Client: My target is a nitrogenase-associated protein from Hyphomicrobiales: MANVIFYEKPGCASNARQKALLLASGHQVDARDLWREPWSAPSLRPFFGAKPVPEWFNAASPRVTSGEVNPDAVTPQAALVMMILDPGLIRRPLMRVGDHCESGFDPAAVRRWIGLAGAEAISDCCAMDAA

My starting design is an 81-residue minibinder: MSLSDRERIEAVAERILRIVEATIRSLDISERLKEALRDFAYGYASLDDVEDGDEAERRLERYKRELELLRRMIRRRLASR

Modelled complex:
């Protein structure tokens, strides 16, 4: 049982399914609106860990699909500013348990991390919910 | 690292810091976004891993290119208010 802080796009179907799975697994979920969090570069950076910068982005967001933002050409420093400007660029959800932070929702990784019951195929919210 | 390279590296760091402060003064943006732009600039102005002036100059040019993209995004956001 973990207390998961879950930064979401309110109304996103994929985020709702991910929360339901966490609840069904016996966790508590403190859902927060990703757009309402007063993000700074230091507060956002831990969620991405050692992932390469392109994996930080919601590939389905309009600025990425249009080519305005090219995740393959963006430095970490610039990516953080872009995400503060436009949280829709962030690969969702962002999750934190204590000092441990994760971005995106990979059922196998979540199962290893805190446990997850009946993890059926869950699409990445970034792919289903542009911006 | 030569003395000329050290001088060029220091000049790049100073230039980046001047650019960010001029940029912040020119934009009608929140204090949180101003701080984010400073953090962005500080990442580029930290040249601890740079040993030659040519690399410092390339970093300055990359900073300018990324800053221009950020300024476009900011101006679009302001125009939609």
């Amino acid at each position: 049982m973990a207390n998961v802080i879950f930064y979401e796009k309110p109304g996103c179907a994929s985020n709702a399914r991910q929360k339901a799975l966490l609840l069904a697994s016996g966790h508590q979920v403190d859902a927060r609106d990703l757009w309402r969090e007063p993000w700074s570069a230091p507060s956002l950076r831990p969620f991405f860990g050692a992932k390469p910068v392109p994996e930080w982005f919601n590939a389905a967001s309009p600025r990425v699909t249009s080519g305005e933002v090219n995740p393959d050409a963006v430095t970490p420093q610039a990516a953080l500013v872009m995400m503060i400007l436009d949280p829709g660029l962030i690969r969702r959800p962002l999750m934190r348990v204590g000092d441990h932070c994760e971005s995106g929702f990979d059922p196998a990784a979540v199962r290893r991390w805190i446990g997850l019951a009946g993890a059926e195929a869950i699409s990445d919210c970034c792919a289903m919910d542009a911006a | 690292m030569s003395l000329s390279d050290r001088e060029r590296i220091e000049a790049v760091a100073e230039r980046i810091l001047r650019i960010v402060e001029a940029t912040i003064r020119s934009l009608d943006i929140s204090e949180r976004l101003k701080e984010a732009l400073r953090d962005f600039a500080y990442g580029y102005a930290s040249l601890d891993d740079v040993e030659d002036g040519d690399e410092a100059e390339r970093r300055l040019e990359r900073y300018k290119r990324e800053l221009e993209l950020l300024r476009r995004m900011i101006r679009r956001r302001l125009a939609s208010r």

Where do they meet?

Consultant: Binder helices 2 and 3 cover a largely hydrophobic helical patch formed by target Ala78, Val81, Met82 and Leu85. Around it lie target Pro38, Thr75 and Gln77, and the charged Arg63 and Glu68. The structures and binding effects I describe may be plausible, but all are computed, not measured. Each mutant is compared with the template, meaning the best design so far.

Client: Binder Arg77 rests against target Leu85 and hydrogen-bonds to its backbone. Which direction does affinity move with R77L?

Consultant: Nowhere; predicted affinity stays put, and so does the template. Leucine loses the hydrogen bond and only grazes Leu85, which suggests that this arginine contact contributes little.

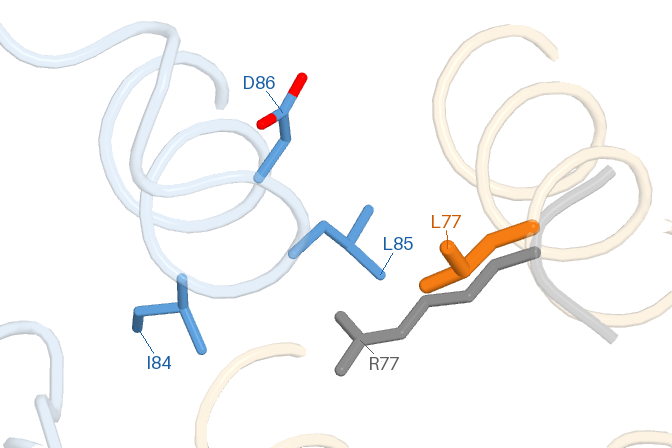
R77L beside target Ile84, Leu85 and Asp86, with the old side chain gray, the new one orange and target residues blue. Each close-up shows one of several predicted models, with close polar atoms joined by dashes; the text counts only contacts that most of the models share.

Client: Binder Arg32 lies against target Pro38, Ala36 skims target Val81 and Ile84, and Arg76 pairs with target Glu68 near the like-charged Arg63. Does R32V/A36V/R76H gain or lose affinity?

Consultant: Neither; computed affinity is conserved, so the template stands. Val32 lets go of the target, while Val36 meets target Val81, His76 hydrogen-bonds to target Arg63, and binder Leu69 reaches target Glu68. Gains and losses may cancel.

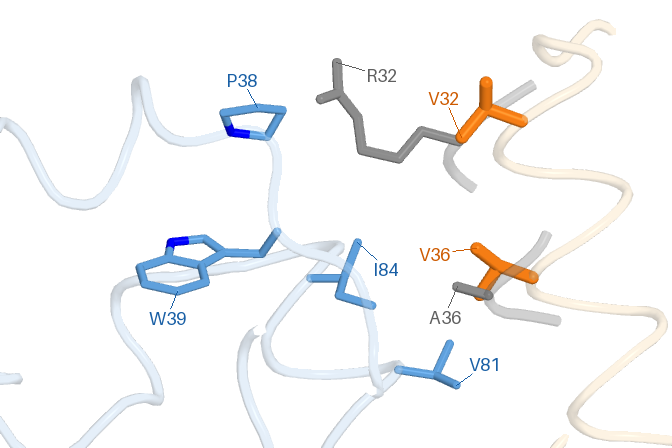
A36V and R32V with target Pro38, Trp39, Val81 and Ile84.

Client: Binder Leu70, in helix 3, sits on target Val81 and Met82. Can I order L70M without worrying about losing binding?

Consultant: Yes, binding is predicted to improve, and this becomes the template. Met70 covers target Ala78 and Val81; its flexible, unbranched chain probably fits this surface better. Binder Leu69 gains contact with target Glu68, and binder Arg77 bonds to the backbone of target Ile84, although binder Glu66 loses its hydrogen bonds to target Thr75.

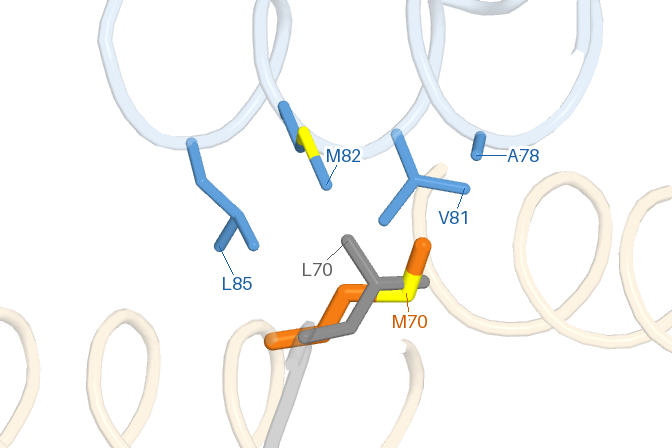
L70M with target Ala78, Val81, Met82 and Leu85.

Client: Binder Met70 now touches target Ala78 and Val81, and binder Met73 touches target Arg63, Met82 and Leu85. Give me a call on M70L/M73F: keep, cut, or indifferent?

Consultant: Cut; modelled binding worsens. Leu70 contacts target Ala78, Val81 and Met82, while Phe73 leaves target Arg63 and adds Val69 and Leu89. Undoing the helpful methionine could explain the loss, so the ring's own effect is unclear.

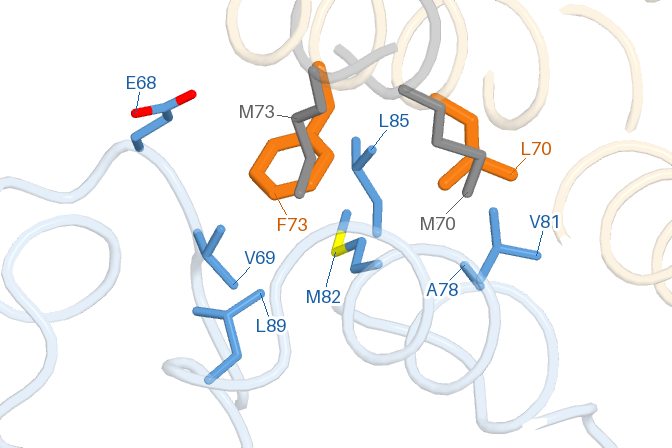
M73F and M70L with target Val69, Ala78, Val81, Met82, Leu85 and Leu89.

Client: Binder Asp49, in a loop, and Tyr63, in helix 3, have no lasting target contact; Glu66 brushes target Ala73, Thr75 and Ala78. After D49E/Y63F/E66D, does the design bind more or less avidly?

Consultant: More avidly, the predictions suggest, and all three enter the template. Glu49 and Phe63 stay off the target, and Asp66 only skims target Ala78 and Met82. The contacts do not explain the gain, and no single substitution can be credited.

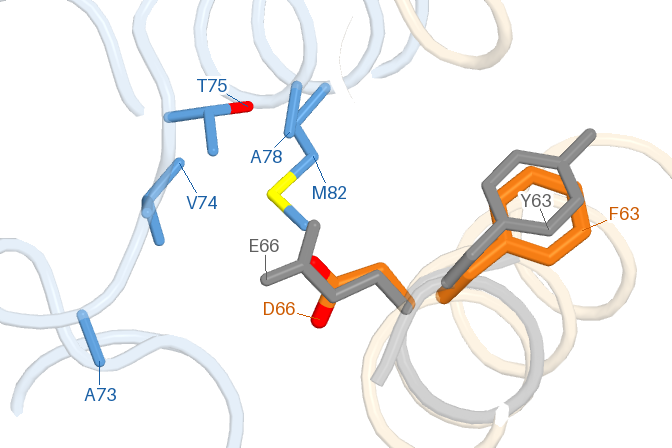
E66D and Y63F with target Ala73, Thr75, Ala78 and Met82.

Client: Binder Asp54 and Arg62 hold no target residue in this template, while Arg77 bonds to the backbone of target Ile84. Which way does affinity go with D54E/R62L/R77Y?

Consultant: It is expected to stay level, leaving the template unchanged. Glu54 and Leu62 remain unengaged, Tyr77 leans on target Leu85, and binder Leu33 picks up target Ile84. The added packing may offset the lost hydrogen bond.

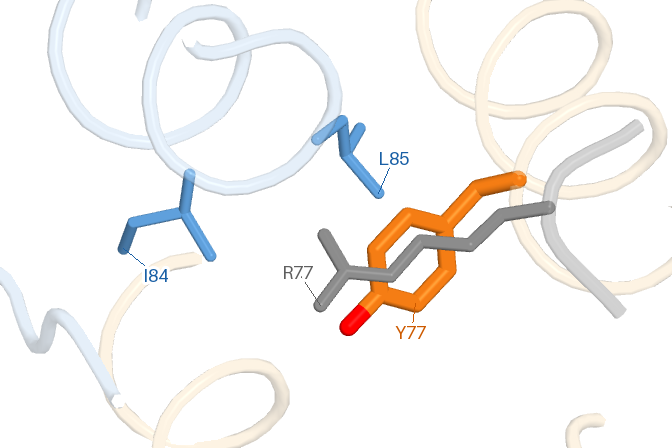
R77Y with target Ile84 and Leu85.

Client: Binder Phe40, in helix 2, lies over target Gln77 and Ala78, and binder Leu69 over target Glu68 and Met82. Does F40L/L69Y gain or lose against the template?

Consultant: It loses a great deal of predicted affinity and is dropped. No reliable bound arrangement emerges, so I cannot describe new contacts. Removing the ring at 40 could leave a gap, and adding one at 69 could crowd the interface, but either is conjecture.

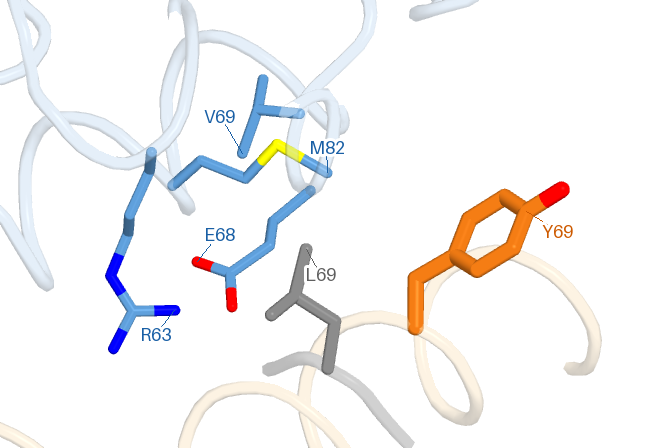
L69Y with target Arg63, Glu68, Val69 and Met82.

Client: Binder Asp39 just reaches target Gln77. Is D39E safe to order?

Consultant: Yes, binding is predicted to hold steady, though the template keeps aspartate. Glutamate carries the same charge on a longer chain and still only grazes Gln77, so the extra reach seems to add nothing.

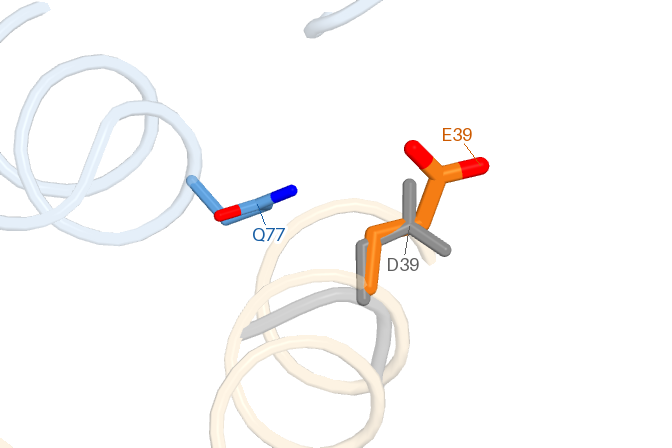
D39E with target Gln77.

Client: Besides that glancing Asp39 contact, binder Met70 covers target Ala78, Val81 and Met82, and binder Arg76 sits near target Arg63. Keep, cut, or indifferent on D39N/M70V/R76P?

Consultant: Cut; computed binding worsens sharply. Asn39 now brushes target Ala41 and Pro42, Val70 loses target Ala78, and Pro76 makes no stable contact. Binder Arg32 and Arg77 lose their bonds to the target backbone, while binder Phe40 and Tyr44 gain contacts. Proline may distort helix 3 and shift the binder, although its effect is not isolated.

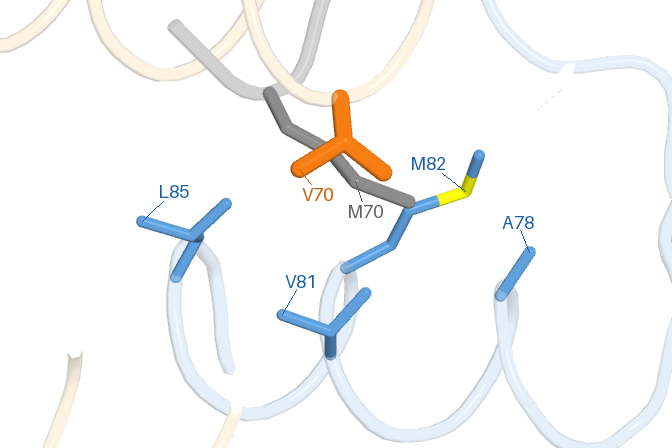
M70V with target Ala78, Val81, Met82 and Leu85.

Client: Binder Leu27 is in a loop, off the target, and Arg76 still faces the positive charge of target Arg63. Does L27Y/R76E bind more or less avidly?

Consultant: More avidly, by prediction, and this mutant becomes the template. Glu76 forms a salt bridge with Arg63, while Tyr27 finds no steady partner. Turning repulsion into attraction is the likeliest explanation, though a contribution from the tyrosine cannot be excluded.

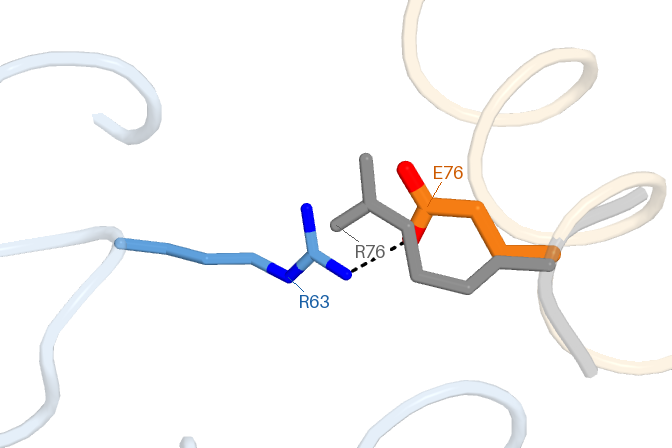
R76E with target Arg63.

Client: Neither binder Gly43, in helix 2, nor Leu78, in helix 3, engages the target. Where does affinity move with G43A/L78V?

Consultant: Nowhere in the predictions, so neither is carried forward. The new methyl group of Ala43 meets target Gln77, and Val78 stays clear. That small contact at the rim apparently counts for little.

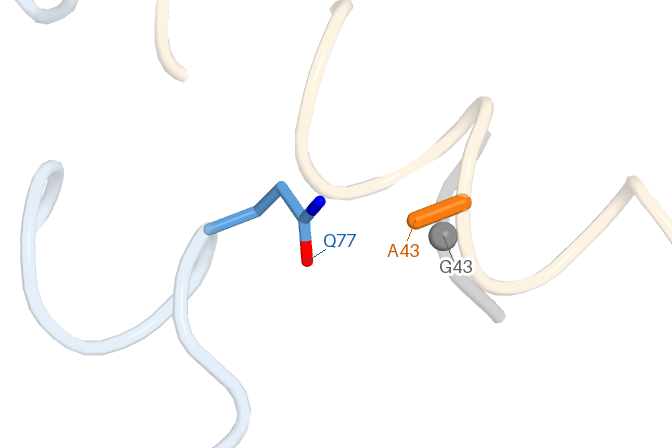
G43A with target Gln77.

Client: Binder Leu3, in helix 1, has no target partner, and Arg77 retains its bond to target Ile84. Does L3G/R77Y gain or lose affinity?

Consultant: Neither; modelled affinity is conserved and the template stays. Gly3 is also off the interface, and Tyr77 again settles on target Leu85. Ring packing seems an even trade for the backbone hydrogen bond.

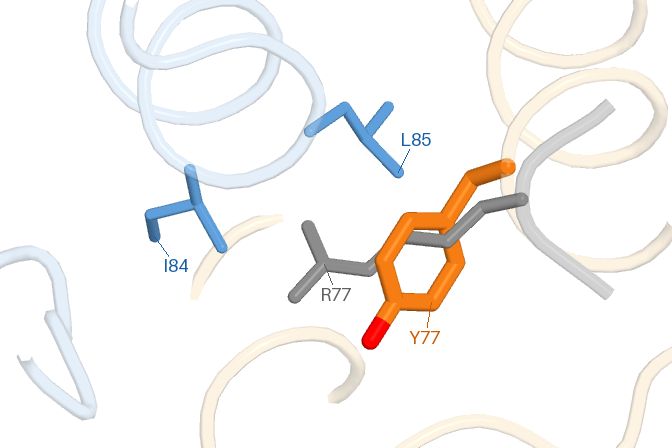
R77Y beside target Ile84 and Leu85.

Client: Binder Asp48, in a loop, and Arg62 both lack stable target contacts. Can I order D48G/R62L without losing binding?

Consultant: Yes, binding is expected to hold, with no change of template. Neither new residue engages the target. Binder Arg65 gains a hydrogen bond to the backbone of target Ala73, without evident net benefit.

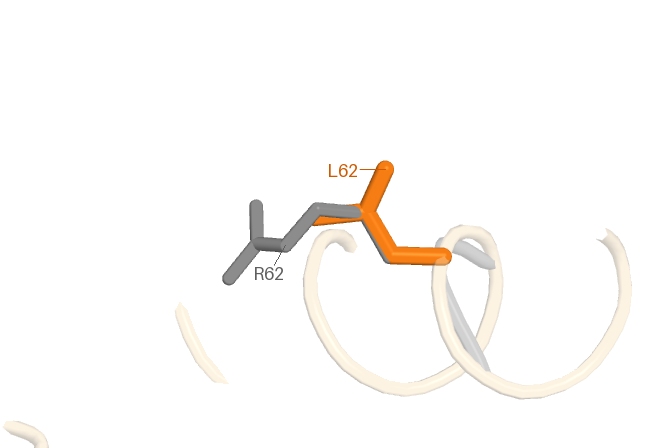
R62L, with no target residue near enough to be drawn.

Client: Binder Leu33 rests on target Leu85, and binder Phe40 on target Gln77 and Ala78. What is your call on L33E/F40V?

Consultant: Cut; predicted binding is far weaker. Glu33 still meets Leu85, and Val40 keeps both partners and adds target Val81. Other packing appears, but binder Tyr44 loses target Thr75, and binder Arg77 loses its backbone bond. A charge against a hydrophobic residue is probably costly, and valine offers less surface than a ring; either or both could be responsible.

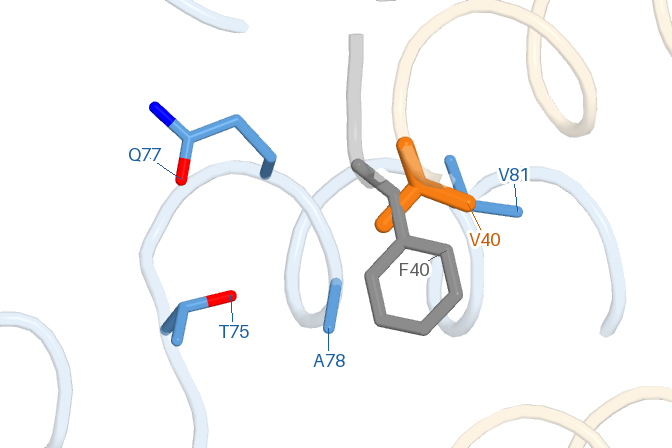
F40V with target Thr75, Gln77, Ala78 and Val81.

Client: Binder Met70 spans target Ala78, Val81 and Met82, Arg77 bonds to target Ile84, and binder Leu78 has no partner. After M70I/R77Y/L78V, is binding more or less avid?

Consultant: Apparently neither; computed binding looks unchanged, and the template remains. Ile70 keeps Val81 and Met82 but not Ala78, Tyr77 lies on target Leu85, and Val78 stays unengaged. Isoleucine seems an adequate hydrophobic filler, at least in this combination.

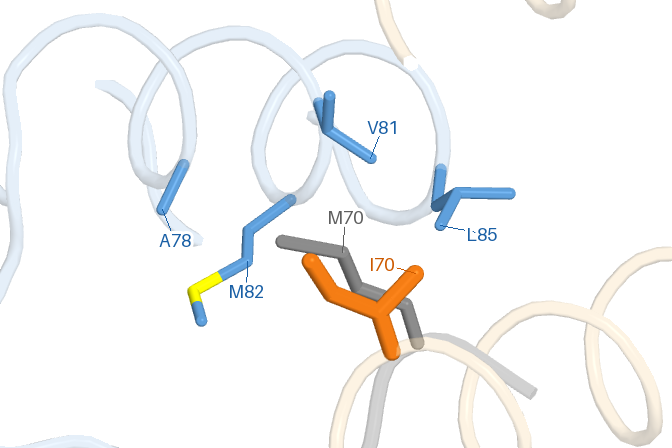
M70I with target Ala78, Val81, Met82 and Leu85.

Client: Binder Met73 nestles among target Arg63, Met82 and Leu85. Which direction does affinity take with M73E?

Consultant: Steeply downward in the predictions, so methionine stays. Glu73 forms a salt bridge with Arg63 and still touches Met82, but loses Leu85. Binder Glu76 gives up its own bridge, and both glutamates sit near the negative target Glu68. The new ion pair probably just displaces the old one, at the price of repulsion and lost hydrophobic packing.

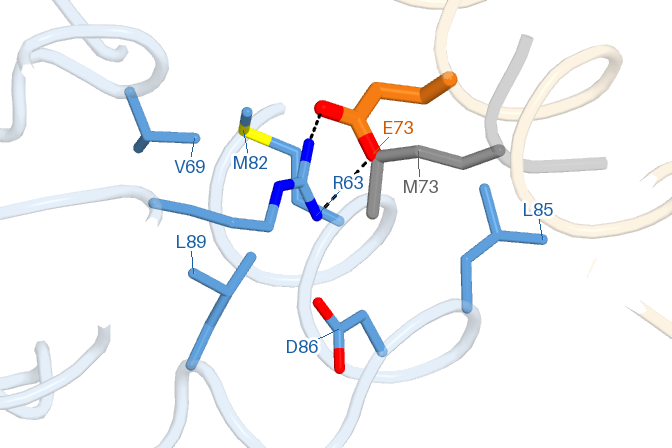
M73E with target Arg63, Val69, Met82, Leu85 and Leu89.

Client: Binder Arg65 lightly touches target Ala73. Does R65A gain or lose affinity?

Consultant: Neither; predicted affinity is conserved, and the template is retained. Ala65 has no lasting target contact, so the arginine appears dispensable.

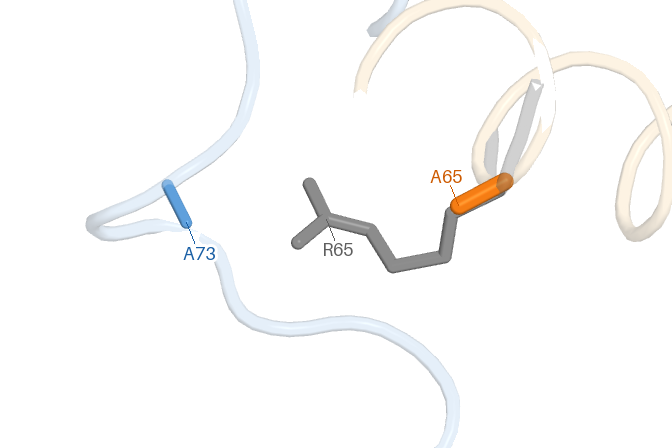
R65A with target Ala73.

Client: Which design comes out best overall?

Consultant: The one carrying L27Y/D49E/Y63F/E66D/L70M/R76E, predicted to bind far better than the start, with a confidently modelled interface: MSLSDRERIEAVAERILRIVEATIRSYDISERLKEALRDFAYGYASLDEVEDGDEAERRLERFKRDLELMRRMIRERLASR

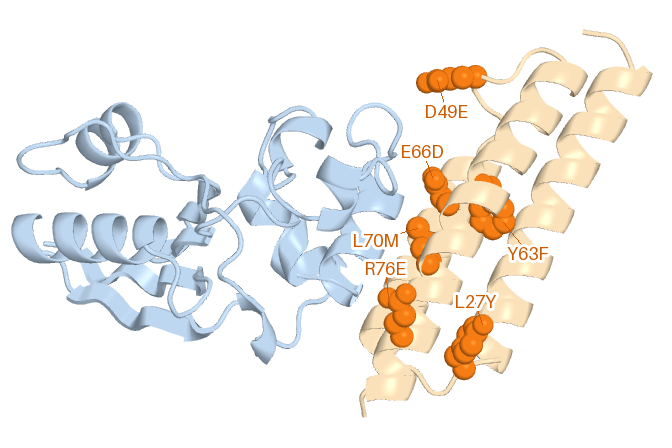
The whole final complex, with the target pale blue, the binder pale orange and side chains that differ from the start as orange spheres.

Client: What does this target want from a binder?

Consultant: The predictions favor a hydrophobic center, with binder Met70 and Met73, supported by Leu33, Leu37, Leu69 and Ile74, covering target Ala78, Val81, Met82 and Leu85. At binder position 70, methionine is preferred to leucine, and isoleucine appears tolerated. Alongside, the rings of binder Phe40 and Tyr44 cover target Gln77, Ala78 and Thr75.

At the rim, they favor complementary charges, with binder Glu76 facing target Arg63 and binder Arg72 facing target Glu68. Binder Arg32 bonds to the backbone of target Pro38 and Trp39, though its necessity is unproven, and binder positions 62, 65 and 77 accept other side chains.

They argue most directly against glutamate at binder position 73, even though it makes a salt bridge. Also best avoided are a charge at 33, a smaller side chain at 40, tyrosine at 69 and proline at 76, although those warnings come only from combined substitutions.